Side-chain substitutions in an antibody Fv against a Bacillota PH domain-containing protein

The target sequence came from a PH domain-containing protein of Bacillota: MNEKIELLKKIRISADKNYISDLRNNIVFTYVQVNKILFFSIDDYSLDEWNNAIKYINQKDLSFNTKKEAKKYLYILMFIKARLNDL

The starting antibody Fv was: VH: QVQLVESGGGVVRPGRSLRLSCAASGFTFSNNGMNWVRQAPGKGLEWVAYIRYDGSQKYYRDSVKGRFTISRDDSKNTLYLQMNSLRTEDTAVYYCARGKPYSEDPSSGFDRIDVWGLGTTVTVSS VL: DIVMTQSPLSLSVTPGEPASISCRSSQSLLTSNKGNFVDWYLQKPGHSPQLLIYLFIFLDSGVPDRFSGSGSGTEYTLKISRVEAEDVGVYYCMQQTEFPYTFGQGTKLEIK

The site was largely helical. One stretch presented Tyr31, Val32, Asn35 and Leu38, next to the loop residue Thr30. Another offered the aromatic and aliphatic side chains of Tyr75, Ile76, Phe79 and Ile80 between the basic Lys72 and Arg83. The antibody's light chain (LC) spanned both through CDR-L1 and CDR-L2, while its heavy chain (HC) met the second through CDR-H3.

Antibody residues are marked HC or LC and numbered sequentially along each chain; unmarked residues belong to the target. All structures and binding effects were predicted by computation, not measured experimentally. Each candidate was compared with its parent, the best design up to that point.

(1) The first candidate combined LC S32D, L55W and F58V. LC Ser32 had touched Thr30, LC Leu55 had met Tyr75 and Phe79, and LC Phe58 had covered Lys72, Tyr75 and Ile76. Predicted binding was essentially unchanged, and the parent was kept. LC Asp32 retained Thr30 and added a backbone hydrogen bond with Tyr31, LC Trp55 lay against Ile76 and Phe79, and LC Val58 reached only Lys72. Gains and losses may have cancelled.

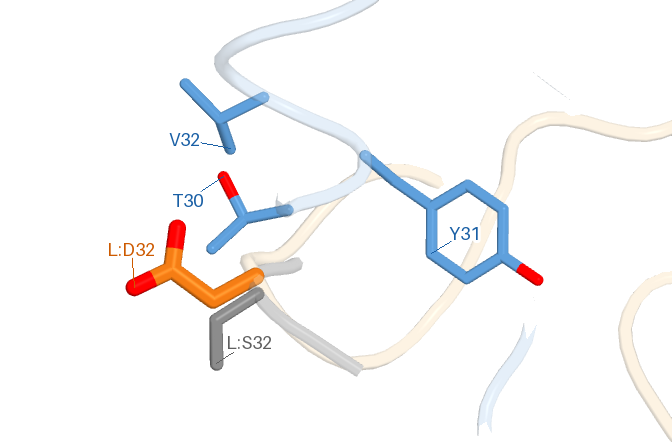
LC S32D is shown with Thr30, Tyr31 and Val32, with the old side chain gray, the new one orange and target residues blue. These views use one predicted model apiece and draw its polar contacts as dashes; the text goes by what most predictions agree on, which may be fewer bonds.

(2) LC S32H replaced only the serine beside Thr30. It was predicted to be tolerated, without benefit, and was not retained. The histidine still touched Thr30, although LC Phe37 lost contact with Tyr31. The position apparently had room for a ring but little use for one.

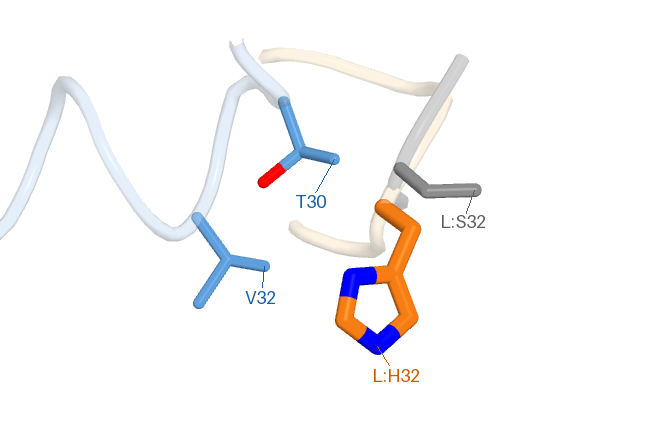
LC S32H is shown with target Thr30 and Val32.

(3) HC G33S altered a CDR-H1 glycine with no stable target contact, and HC S108Y a serine that grazed Ile80, Arg83, Leu84 and Leu87. The modelled interaction stayed about as strong, so the parent stood. HC Tyr108 rested on Ile80 and Leu84, while HC Ser33 remained unengaged. The added packing did not translate into an advantage.

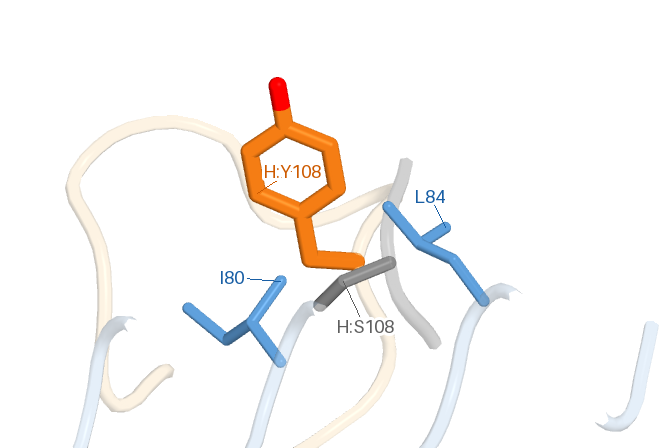
HC S108Y appears beside target Ile80 and Leu84.

(4) LC G35Y and F56H changed a glycine that skimmed Tyr31 and Phe79 and a phenylalanine resting on Leu38. Predicted binding was reduced, and both were set aside. The complex could not be modelled reliably, leaving the new contacts unknown. Glycine permits backbone shapes that other residues resist, so its replacement may have strained CDR-L1, but neither substitution was tested alone.

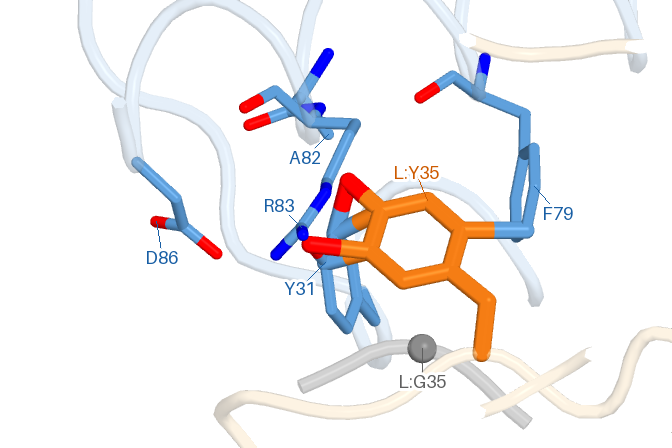
LC G35Y is drawn with target Tyr31, Phe79, Ala82, Arg83 and Asp86.

(5) Two leucines were exchanged in LC L30I and L55T. The first had nestled against Tyr31, Val32 and Asn35, the second against Tyr75 and Phe79. The modelled interaction became much weaker, and the parent was kept. No dependable binding geometry emerged. Both replacements branch close to the backbone, and threonine is also shorter and more polar, so the fit to either stretch could have suffered.

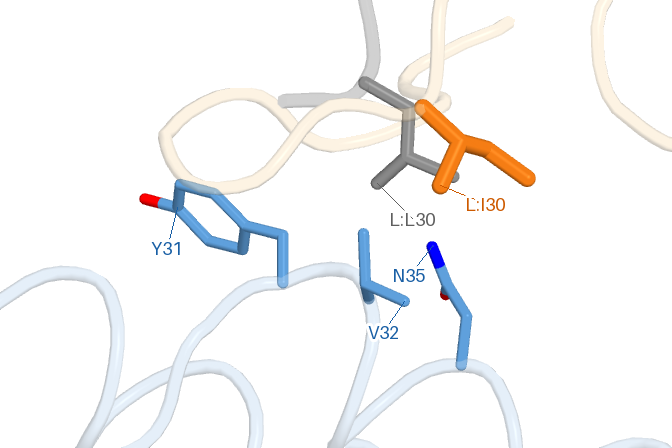
LC L30I is shown with target Tyr31, Val32 and Asn35.

(6) This candidate carried LC T31M, G35I and Y54D. LC Thr31 had lightly touched Tyr31 and Val32, LC Gly35 had skimmed Tyr31 and Phe79, and the framework residue LC Tyr54 had hydrogen-bonded to Lys72. Predicted binding was weaker, and the set was dropped. Its placement on the target was uncertain. Aspartate complements lysine in charge but lacks tyrosine's reach, and loss of the glycine was again a possible cause.

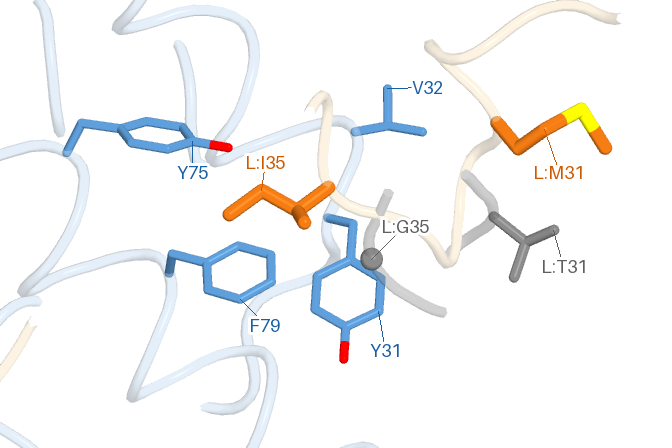
LC G35I and T31M appear with target Tyr31, Val32, Tyr75 and Phe79.

(7) HC F110S was joined by LC G35E and F37W. HC Phe110 had leaned on Ile80 and Arg83, while LC Phe37 and, marginally, LC Gly35 had contacted Tyr31 and Phe79. Predicted binding was greatly reduced, leaving the parent in place. Without a trustworthy model, the cause remained open: serine may have surrendered nonpolar contact with Ile80, or the two larger LC residues may have crowded CDR-L1.

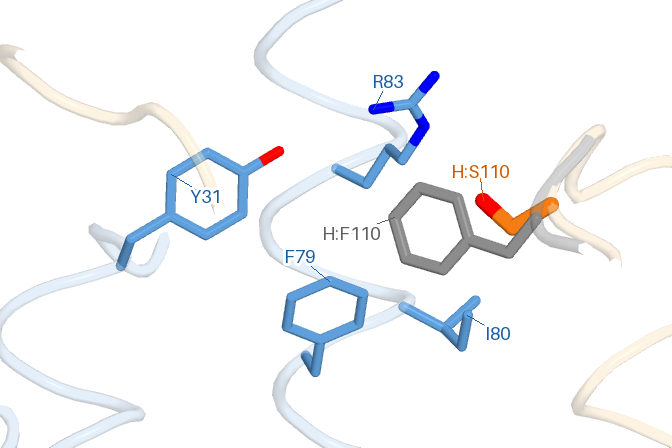
HC F110S is drawn with target Tyr31, Phe79, Ile80 and Arg83.

(8) HC S108D put a negative charge on the position that grazed Ile80, Arg83, Leu84 and Leu87. It left predicted binding about the same and was not adopted. The aspartate touched Ile80 but formed no salt bridge with Arg83. Since serine, tyrosine and aspartate fared alike, this position seemed permissive.

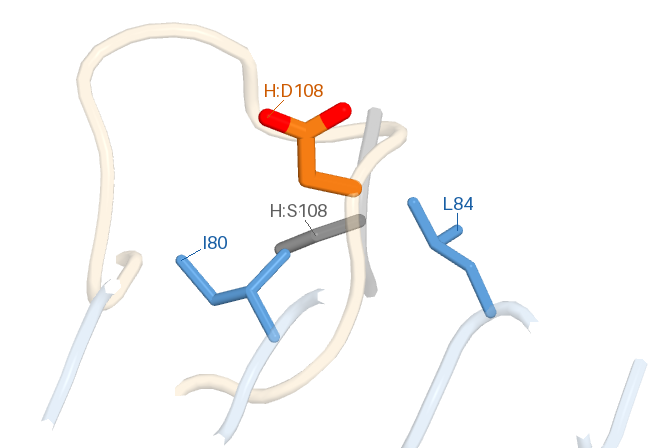
HC S108D is shown with target Ile80 and Leu84.

(9) HC F110W enlarged the ring lying against Ile80 and Arg83. The substitution was predicted to be tolerated but no better, so the parent remained. Tryptophan kept the Arg83 contact and hydrogen-bonded to Tyr31, but no longer covered Ile80. The polar gain may have offset the nonpolar loss.

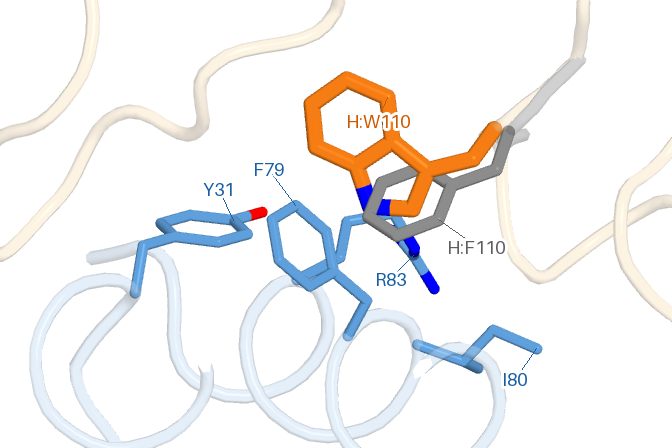
HC F110W appears with target Tyr31, Phe79, Ile80 and Arg83.

(10) LC F37E substituted an acid for the ring that contacted Tyr31 and Phe79. Predicted binding improved, and this candidate became the parent. LC Glu37 lay against Phe79 alone, so packing did not explain the gain. A plausible reason was that its methylene groups preserved some nonpolar contact while its carboxylate suited the positive charge of Arg83, one helical turn from Phe79.

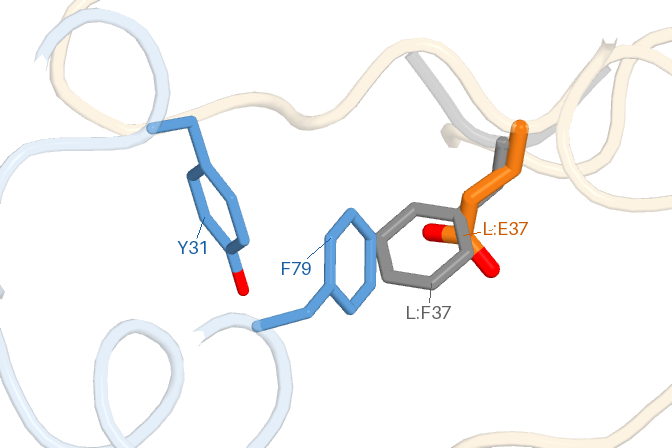
LC F37E is shown with target Tyr31 and Phe79.

(11) LC T31L, N36V and F58Q were made together. In the new parent, LC Thr31 brushed Tyr31 and Val32, LC Asn36 only just reached Asn35, and LC Phe58 covered Leu38, Lys72 and Tyr75. Predicted binding was far weaker, and none was kept. The new contacts could not be assigned with confidence. Removing an amide near Asn35 or a hydrophobic group near Tyr75 might have contributed.

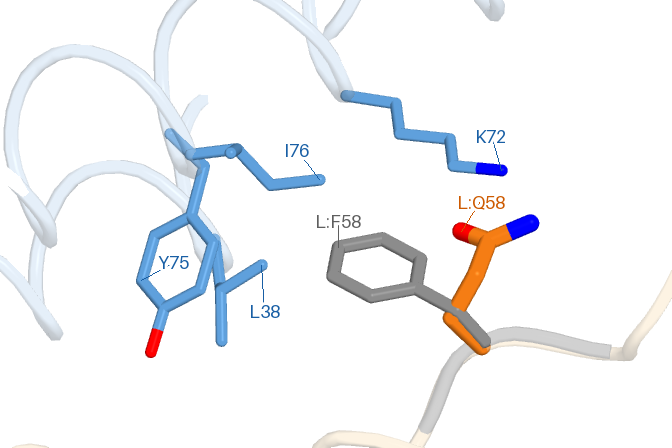
LC F58Q, with the variant laid onto the parent's pose, is shown with target Leu38, Lys72, Tyr75 and Ile76.

(12) HC Y102F accompanied LC G35R and I57F. HC Tyr102 had rested on Ile76, whereas LC Gly35 had only skimmed Tyr31 and Phe79, and LC Ile57 had grazed Leu38. The modelled interaction got weaker, so the parent was retained. HC Phe102 kept Ile76, LC Arg35 lay against Tyr31 and Phe79, and LC Phe57 met Leu38. These fuller contacts did not account for the loss. Every candidate lacking LC Gly35 had fared worse, suggesting a need for glycine, although it was never replaced alone.

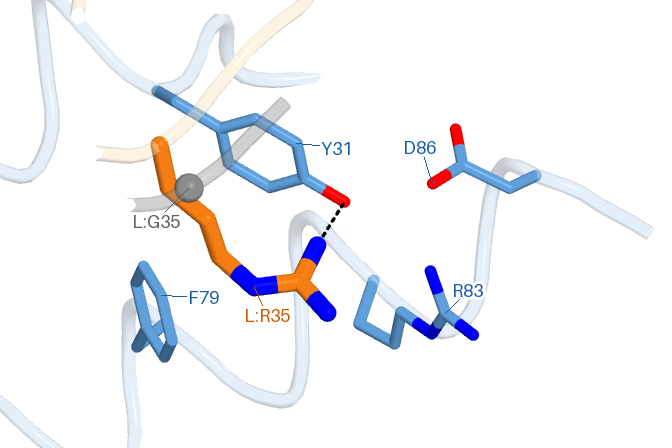
LC G35R is drawn with target Tyr31, Phe79, Arg83 and Asp86.

(13) HC P106F changed a proline with no lasting target contact. Alongside it, LC S32D changed a serine that by now both touched Thr30 and shared a backbone hydrogen bond with Tyr31. The pair was predicted to be advantageous and joined LC F37E in the parent. HC Phe106 spread over Tyr73, Ile76, Leu77 and Ile80, and HC Asp105 gained a hydrogen bond to Tyr73, though HC Phe110 lost a contact with Phe79. Because LC Asp32 merely preserved the serine's contacts, burial of the hydrophobic patch was the likelier, though unproven, explanation.

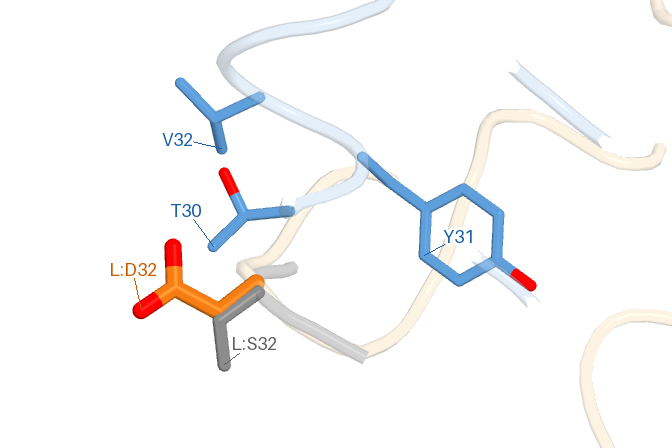
LC S32D appears with target Thr30, Tyr31 and Val32.

(14) LC L30N, N36L and F58W came next. LC Leu30 had contacted Tyr31, Val32 and Asn35, LC Asn36 had hydrogen-bonded to Asn35, and LC Phe58 had lain on Lys72 and Tyr75. Predicted binding was sharply reduced, and the parent stood. LC Asn30 now hydrogen-bonded to Asn35 but lacked the leucine's packing, LC Leu36 touched Asn35 without a hydrogen bond, and LC Asp32 lost its backbone bond with Tyr31. New contacts formed from LC Trp58 to Leu38, HC Phe110 to Leu87 and LC Glu37 to Arg83. Swapping polar and nonpolar groups in CDR-L1 probably cost more than these supplied.

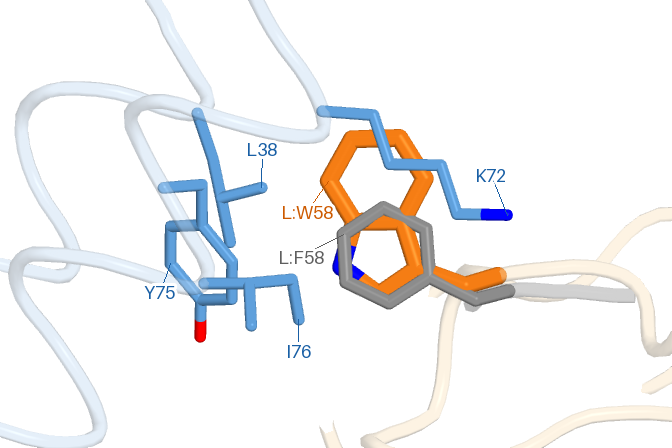
LC F58W is shown with target Leu38, Lys72, Tyr75 and Ile76.

(15) HC S103M and F110P were combined with LC F56N. HC Ser103 had brushed Tyr73 and Ile76, HC Phe110 had leaned on Ile80 and Arg83, and LC Phe56 had touched Leu38. Predicted binding was stronger, and all three were carried forward. HC Met103 covered Tyr73, Ile76, Leu77 and Ile80, HC Pro110 met Phe79, Ile80 and Arg83, and LC Asn56 made no persistent contact. HC Tyr102 regained Ile76, HC Phe106 reached Leu84, and HC Asp105 traded its Tyr73 hydrogen bond for a salt bridge with Lys60. The bond from LC Tyr54 to Lys72 was lost. A closer overall fit of CDR-H3 plausibly outweighed the LC losses, although no single substitution could be credited.

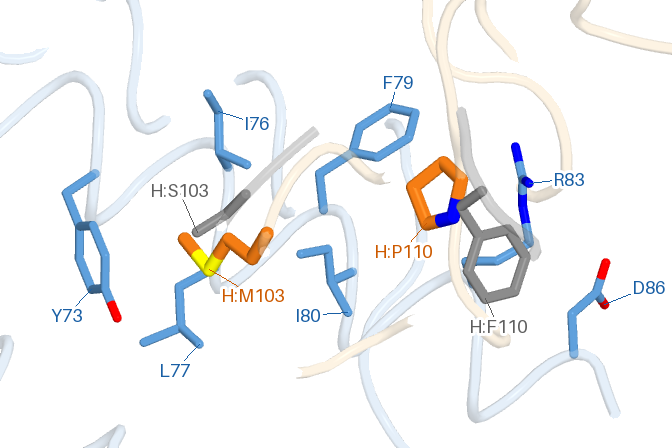
HC F110P and S103M appear with target Tyr73, Ile76, Leu77, Phe79, Ile80, Arg83 and Asp86.

Candidate 15 was the best overall, with a confidently modelled interface and far stronger predicted binding than the starting Fv. It carried HC S103M, P106F and F110P with LC S32D, F37E and F56N, giving this sequence: VH: QVQLVESGGGVVRPGRSLRLSCAASGFTFSNNGMNWVRQAPGKGLEWVAYIRYDGSQKYYRDSVKGRFTISRDDSKNTLYLQMNSLRTEDTAVYYCARGKPYMEDFSSGPDRIDVWGLGTTVTVSS VL: DIVMTQSPLSLSVTPGEPASISCRSSQSLLTDNKGNEVDWYLQKPGHSPQLLIYLNIFLDSGVPDRFSGSGSGTEYTLKISRVEAEDVGVYYCMQQTEFPYTFGQGTKLEIK

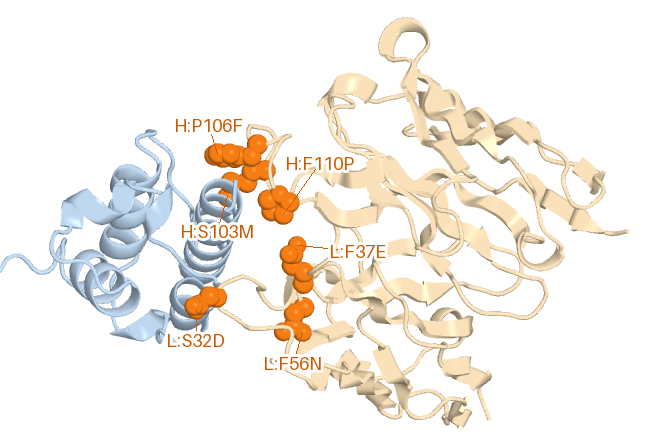
The whole final complex is shown with the target pale blue, the antibody pale orange and side chains differing from the start as orange spheres.

The predictions favored broad nonpolar coverage of the helical face from Tyr73 to Leu84, supplied by HC Tyr102, Met103, Phe106 and Pro110. Hydrophobic LC Leu55 and Phe58 extended that coverage around Tyr75, and LC Ile57 met Leu38. Acidic side chains complemented the neighboring charges, with salt bridges in the final model from HC Asp105 to Lys60 and from LC Glu37 to Arg83. Along Thr30 to Asn35, the favored arrangement was leucine at LC 30, a hydrogen-bonding amide at LC 36 and a backbone hydrogen bond from LC 32.

HC 108 and LC 32 accepted varied side chains, and neither HC 110 nor LC 56 had to remain aromatic. The predictions disfavored candidates that replaced LC Gly35, Leu30 or Asn36, or placed a small polar residue at LC 55 or HC 110, although each of these cautions rested on combined substitutions.